# Substitutions in a nanobody against an HTH arsR-type domain

The target is an HTH arsR-type domain-containing protein from Pseudomonadota.

Target sequence: MIDVDLAHKALAHPFRRIVLRWLKAPDTLLANAARLRSQHGVPLSSIAARSGLSQSTVSAHIAVLCEAGLIVATQVGQWRFVARDDSGIAAFVAQVVSDL

Starting nanobody, numbered sequentially along the chain: QVQLQESGGGLVQPGGSLRLSCAASGTTLGDFRTGWYRQAPGKERELVASITSTGFTSYAESVEGRFTISRDNVKNTLYLQMNSLKPEDTAMYYCRDYFWGSWGQGTQVTVSS

This is the structural model for those sequences.
């Protein structure tokens, strides 16, 4: 119940939905980081660059998506990577299909 | 630098219990959602249980009623109490913080007669 509420609240914001869509096709966000993507996802800086938002603004949106269980973030040195949590997203989608 | 160290795995008979621990440094586990994942040989890593920053828990259907996730903010440690263990629970178990974390080495749980 509460996890479904967090996911719905997280997805009520258009930019957070866009982030999830971009993370389905991460090659469109990356220049030379494709090798690192396979392990950790895309750099937060790539999301900021594509969106035109500051890194701090993007980080705040990422935190909301993380708390909702829809994405995970990984710190590697100075780089911060973001990826979908496929298990969490699948569980949410299954619940939506079941209830609606 | 976030570091998470899993421990508490081992060999146990069906119906037995184990308590896994995940000690964290470089992050405060209560600040973000954290969770336990497992990976059986030849399978993808799957979420087993998670707990939000405010303490709400969720479980995979296959473990609900048998496993309990909890967090000790004083010790900065995440736990997974595993009861009524079955052979299908055999896997490498990993913890992570959703916002800062990375995958560690894990701790092996083996359930067999």
């Amino acid at each position: 119940m509460i996890d479904v509420d967090l996911a719905h609240k997280a997805l009520a914001h258009p930019f957070r939905r866009i982030v999830l869509r971009w993370l389905k096709a991460p090659d469109t966000l990356l220049a030379n980081a494709a090798r690192l993507r396979s392990q950790h996802g895309v750099p937060l800086s790539s999301i900021a660059a594509r969106s035109g938002l500051s890194q701090s603004t993007v980080s705040a949106h990422i935190a909301v998506l993380c708390e909702a269980g829809l994405i995970v973030a990984t710190q590697v040195g100075q780089w911060r990577f973001v990826a979908r949590d496929d298990s969490g997203i699948a569980a949410f989608v299954a619940q939506v299909v079941s209830d609606l | 630098q976030v570091q998470l160290q899993e421990s508490g795995g081992g060999l146990v008979q069906p119906g037995g219990s184990l308590r896994l621990s995940c000690a964290a440094s470089g992050t405060t586990l209560g600040d973000f959602r954290t969770g336990w994942y497992r990976q059986a040989p030849g399978k993808e890593r799957e979420l087993v249980a998670s707990i939000t920053s405010t303490g709400f828990t969720s479980y995979a259907e296959s473990v609900e009623g048998r496993f309990t996730i909890s967090r000790d903010n004083v010790k900065n440690t995440l736990y997974l109490q595993m009861n009524s263990l079955k052979p299908e629970d055999t896997a490498m178990y990993y913890c992570r913080d959703y916002f800062w974390g990375s995958w560690g080495q894990g701790t092996q749980v083996t359930v067999s007669s």

Every structure and binding outcome here is a computed prediction, not a measurement.

1. Model output for T52N/D97V: greatly impaired binding relative to the template, meaning the best design so far, here the starting nanobody. Binder Thr52 in CDR2 rests against target Leu6, while binder Asp97 in CDR3 only grazes target Ala73. The candidate cannot be placed reliably on the target, and neither substitution can be blamed separately.

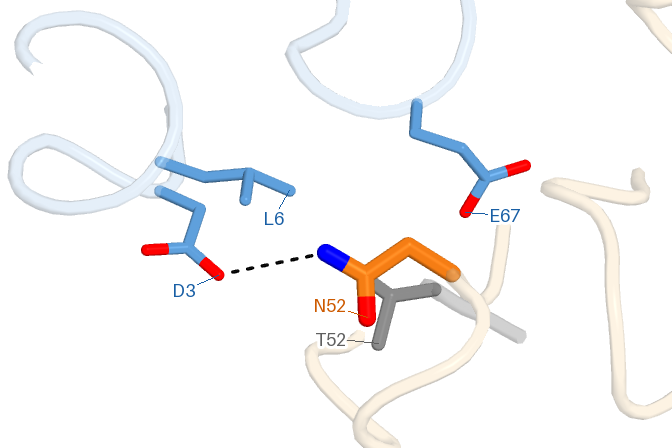
T52N near target Asp3, Leu6 and Glu67, with the old side chain in gray, the new one in orange and target residues in blue. Throughout, dashed lines are the polar contacts of just the one model drawn; only those that persist from model to model count as bonds in the text.

2. Binding of the R96V variant is examined next, and the predicted result is a gain over the template. Binder Arg96 in CDR3 hydrogen-bonds to target Thr74 and the Ala73 backbone, whereas valine merely brushes target Val72 and Ala73. The binder's framework Trp103 takes over those bonds, and its Arg33 gains one to the target Cys66 backbone. The shorter side chain may let Trp103 settle against the target strand. This candidate becomes the template.

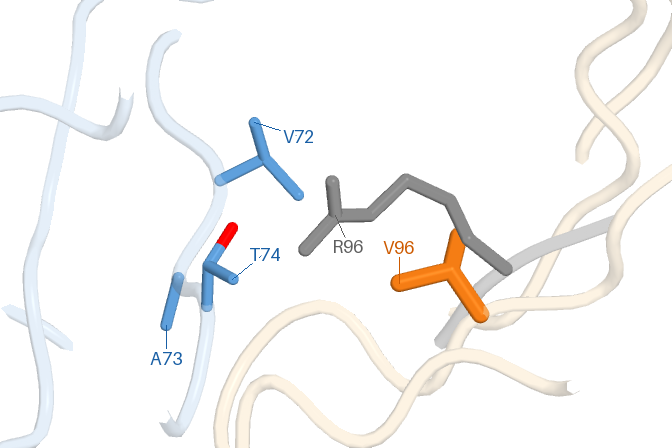
R96V beside target Val72, Ala73 and Thr74.

3. Consider Y59W/F99I, which is predicted to worsen binding. In CDR2, binder Trp59 adds packing and a backbone hydrogen bond with target Met1, which tyrosine hardly reaches. In CDR3, binder Phe99 lies against target Ile62, Ala63 and Arg80. Isoleucine keeps the backbone bond to Arg80 but packs only on target Ala63 and Cys66. Losing the ring may outweigh the new contacts, though the pair leaves this uncertain.

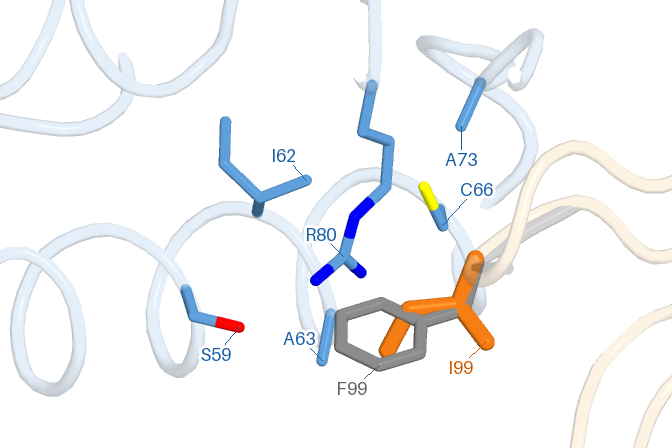
F99I among target Ile62, Ala63, Cys66 and Arg80.

4. For the S53D/T57V variant, predicted binding deteriorates. Binder Ser53 in CDR2 hydrogen-bonds to target Glu67 through both backbone and side chain. Aspartate keeps only the backbone bond and puts a negative charge beside the glutamate, so repulsion is a likely cause. Binder Thr57 has no stable contact, and valine there just skims target Met1.

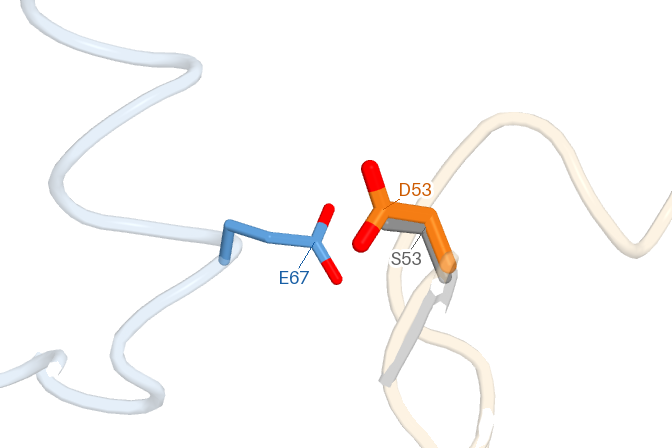
S53D next to target Glu67.

5. Let's talk about F99W/G101L. It badly hurts predicted binding, leaving no dependable model of the complex. Binder Phe99 fits against the target helix bearing Ala63, and binder Gly101, also in CDR3, pairs backbone to backbone with target Gln75. Both substitutions add bulk, and either could crowd the loop away.

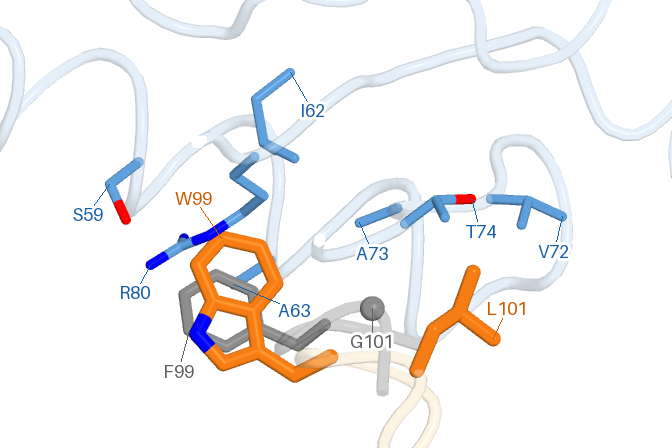
F99W/G101L near target Ile62, Ala63, Thr74 and Arg80.

6. Model output for T52I/F99N: severely impaired binding, with no trustworthy binding geometry. Binder Thr52 now only grazes target Leu6 and Glu67, so isoleucine has little to build on. Asparagine at binder position 99 offers a small polar amide where a ring covered target Ile62 and Ala63. That is a plausible cost, but it is not isolated here.

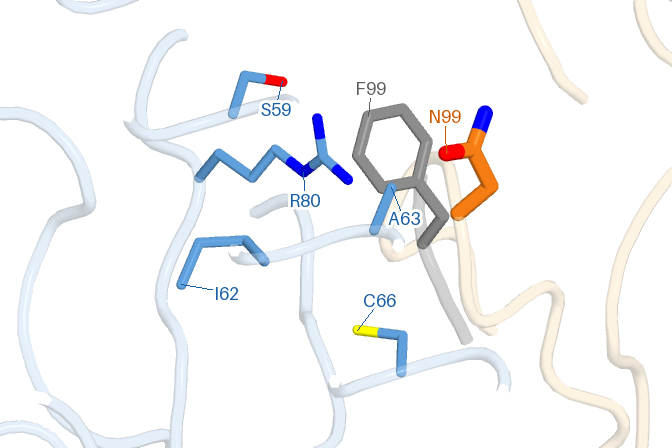
F99N near target Ile62, Ala63 and Arg80.

7. Examining the Y98E variant gives a large predicted loss relative to the template. Binder Tyr98 in CDR3 packs against target Cys66 and Val72, pairs with the Ala73 backbone and hydrogen-bonds to Asp85. Glutamate would bring a charge to this nonpolar patch and face the target's aspartate, which may explain why no convincing complex emerges.

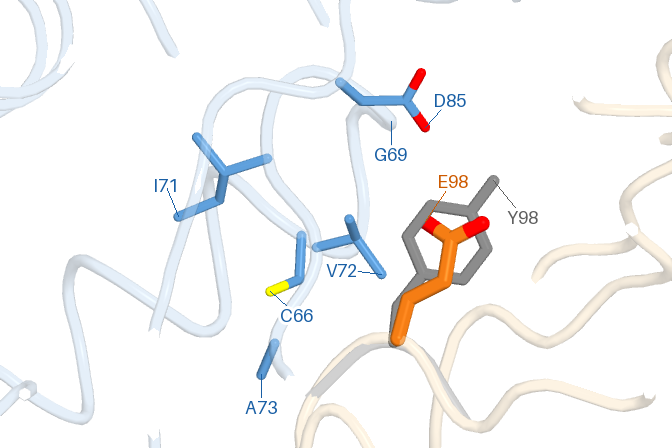
Y98E laid onto the earlier design's pose, near target Cys66, Val72, Ala73 and Asp85.

8. Consider F56V/Y98V, which tends to worsen binding in the model. Binder Val98 retains the packing on target Cys66 and Val72 and the backbone pairing with Ala73, but has no hydroxyl for Asp85. In CDR2, binder Phe56 leans on target Ile2 and Asp3, while valine scarcely meets Asp3. Binder Phe99 picks up target Cys66, evidently without compensating. The loss is milder than with Glu98, perhaps because valine remains nonpolar.

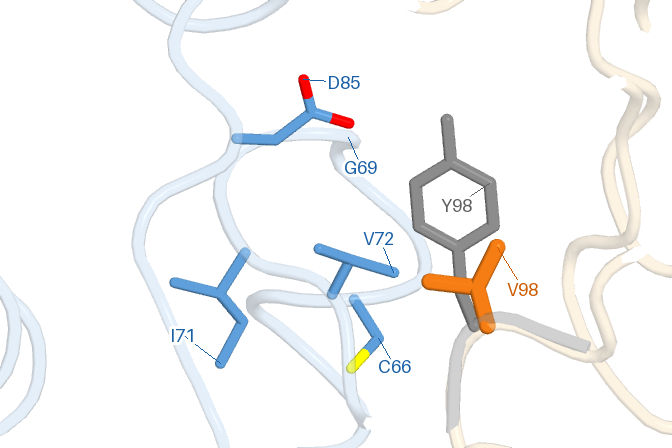
Y98V near target Cys66, Val72 and Asp85.

9. For the T52S/S53K variant, predicted binding improves. Binder Lys53 keeps the backbone bond to target Glu67 and trades serine's side-chain bond for packing against it. A positive charge should suit this acidic neighbor, although no salt bridge appears. Binder Ser52 touches Glu67 only lightly, and binder Tyr98 gains packing on target Ile71. The credit belongs to the pair, and both substitutions enter the template.

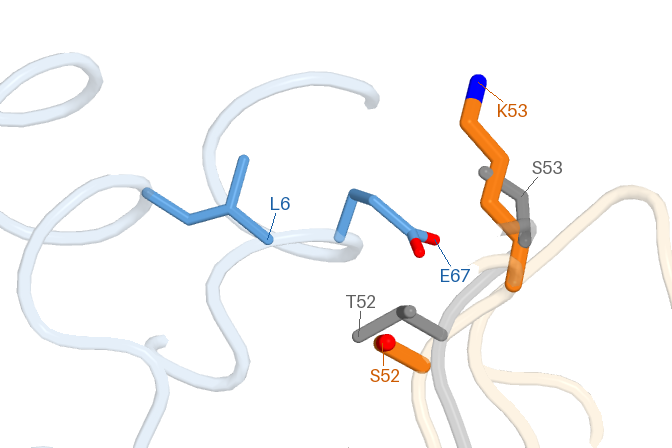
T52S/S53K beside target Leu6 and Glu67.

10. Let's talk about R33K. It sharply hurts predicted binding, and the model finds no reliable arrangement. Binder Arg33 in CDR1 hydrogen-bonds to target Glu67, including its backbone, and lies against Glu67 and Gly69. Lysine preserves the charge, so arginine's reach and flat, hydrogen-bonding guanidinium group are probably what matter.

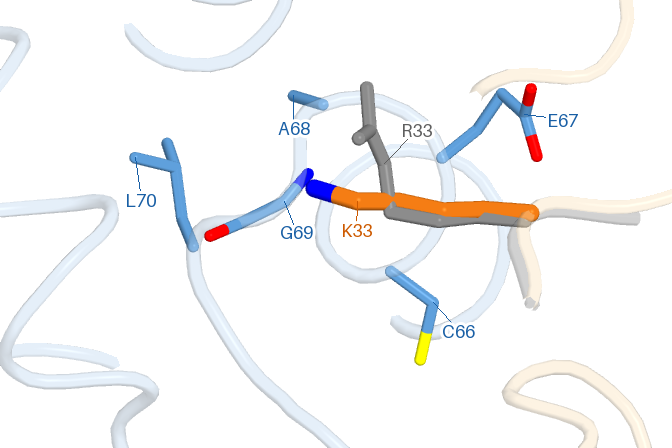
R33K laid onto the earlier design's pose, near target Cys66, Glu67 and Gly69.

11. Model output for S52A/F99P: strongly impaired binding, without a credible complex. Alanine removes the hydroxyl of binder Ser52, at the fringe of target Glu67. Proline replaces binder Phe99, which in this template packs on target Ala63. It also constrains the backbone and could distort CDR3, though the two effects cannot be separated.

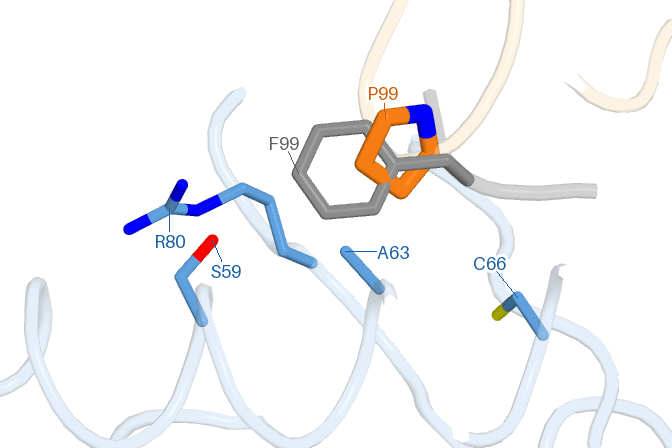
F99P near target Ser59, Ala63, Cys66 and Arg80.

12. When the F56S/S58L variant is examined, the result is a predicted gain over the template. Binder Ser56 still packs on target Asp3, so the phenylalanine ring seems dispensable here. Also in CDR2, binder Leu58 exchanges serine's hydrogen bond to the target Met1 backbone for packing on Ile2. That hydrophobic match may drive the gain, but neither substitution is tested alone. Both are carried forward.

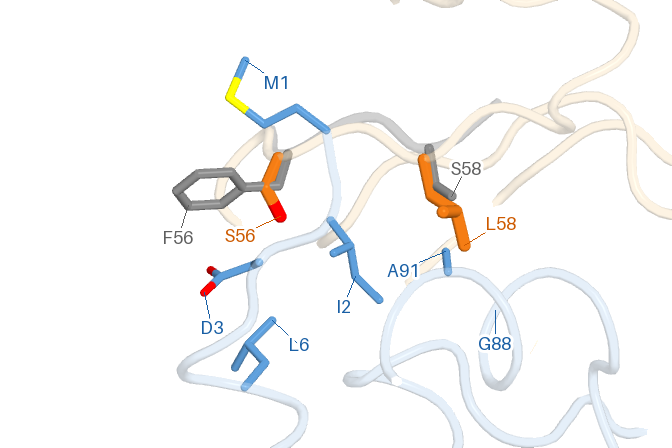
F56S/S58L near target Met1, Ile2 and Asp3.

13. Consider F99K, which is expected to weaken binding. Binder Lys99 makes a backbone hydrogen bond to target Arg80 but gives up the packing on Ala63. Binder Phe32 gains contact with target Ala63, Cys66 and Glu67. Meanwhile, binder Tyr98 loses target Ile71 and its pairing with Ala73, and binder Trp100 leaves Arg80. The ring at position 99 thus appears to help seat its neighbors.

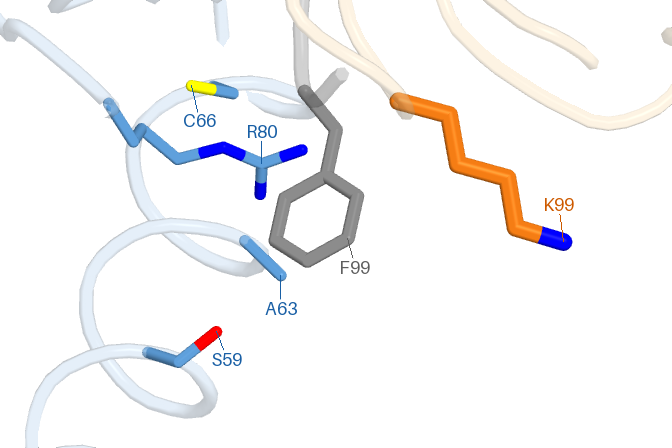
F99K near target Ala63, Cys66 and Arg80.

14. For the Y98R variant, predicted binding deteriorates steeply, and the nanobody's placement becomes uncertain. Arginine might seem a good partner for target Asp85, but binder Tyr98 also covers target Cys66, Ile71 and Val72. With both charges faring badly, this site seems to favor an uncharged, largely hydrophobic side chain.

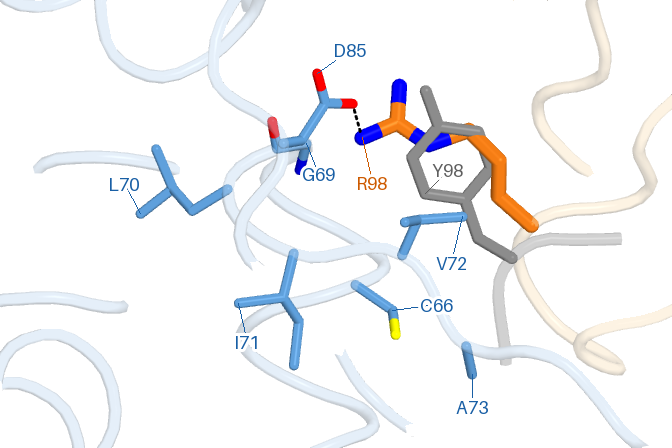
Y98R among target Cys66, Ile71, Val72 and Asp85.

15. Let's talk about R33P/G101P. It greatly hurts modeled binding and yields no well-defined complex. Binder Arg33 bonds to target Glu67, and binder Gly101 to target Gln75, each using its backbone. Proline lacks an amide hydrogen and restricts backbone shape, so either substitution could undo these bonds.

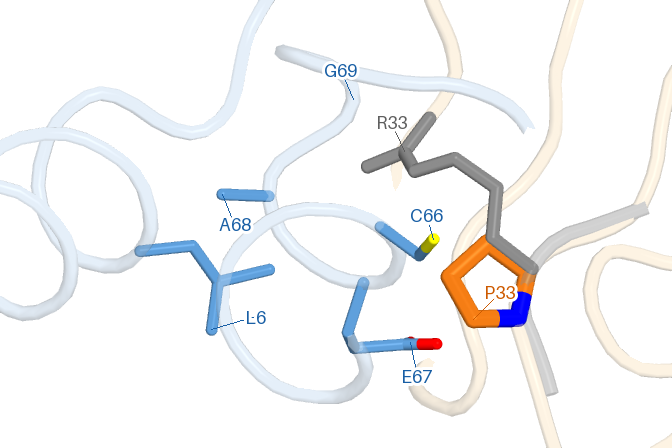
R33P laid onto the earlier design's pose, near target Cys66, Glu67 and Gly69.

16. Model output for V96F/F99P: heavily impaired binding, with no position the model can settle on. Binder Val96 only brushes target Val72 and Ala73, and phenylalanine might crowd the nearby binder Trp103. Proline again removes the binder ring that sits on target Ala63. Both candidates containing F99P fare badly, which casts suspicion on it without isolating it.

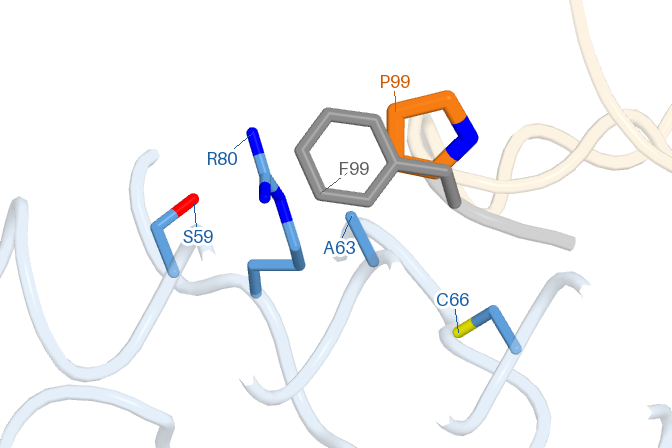
F99P laid onto the earlier design's pose, near target Ala63, Cys66 and Arg80.

17. Binding of the S52H variant is examined, and the result is a large predicted loss relative to the template. Binder His52 packs on target Leu6 and Glu67, which serine barely reaches. Binder Phe32 also gains Glu67, and the binder's framework Arg45 meets target His40. However, binder Lys53 loses both its backbone bond and its packing with Glu67. The larger ring appears to displace a more valuable neighbor.

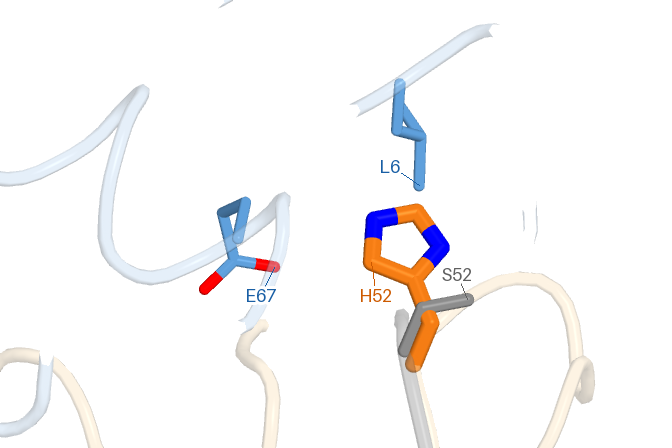
S52H beside target Leu6 and Glu67.

The best design overall is candidate 12, which carries T52S/S53K/F56S/S58L/R96V and is predicted to bind far better than the starting nanobody, with a confidently modeled interface.

Final sequence: QVQLQESGGGLVQPGGSLRLSCAASGTTLGDFRTGWYRQAPGKERELVASISKTGSTLYAESVEGRFTISRDNVKNTLYLQMNSLKPEDTAMYYCVDYFWGSWGQGTQVTVSS

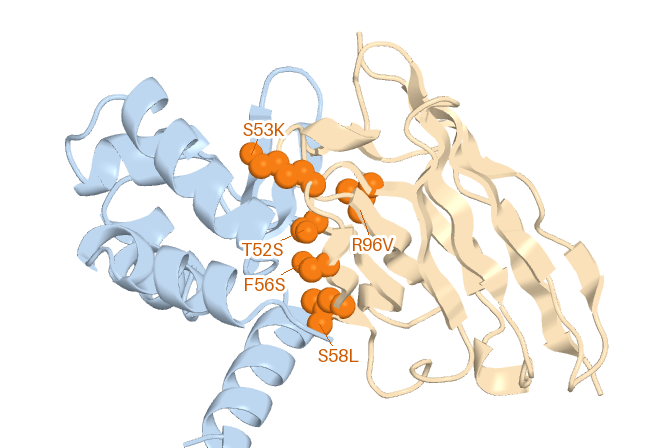
The whole final complex, with the target in pale blue, the binder in pale orange and side chains that differ from the start as orange spheres.

The predictions favor a binder that grips target Glu67 and the adjoining strand from Ile71 to Gln75. Around Glu67, they favor arginine specifically at binder position 33, lysine at 53 and a small residue such as serine at 52. Along the strand, they favor tyrosine at binder position 98, combining nonpolar packing with a hydrogen bond to target Asp85, which the binder's framework Tyr37 also contacts. A compact valine at binder position 96 appears to let Trp103 bond to target Ala73 and Thr74, while binder Gly101 pairs with Gln75.

Binder Phe99 and Trp100 cover target Ala63 and Arg80, respectively, and no candidate that replaces Phe99 does as well as its template. At the target's N-terminus, binder Ser56 and Leu58 together suit Asp3 and Ile2. The predictions argue against charge at binder positions 98 and 99 and bulk at 52. Less certainly, because these changes come in pairs, they also disfavor an acid at 53 and proline at 33, 99 or 101.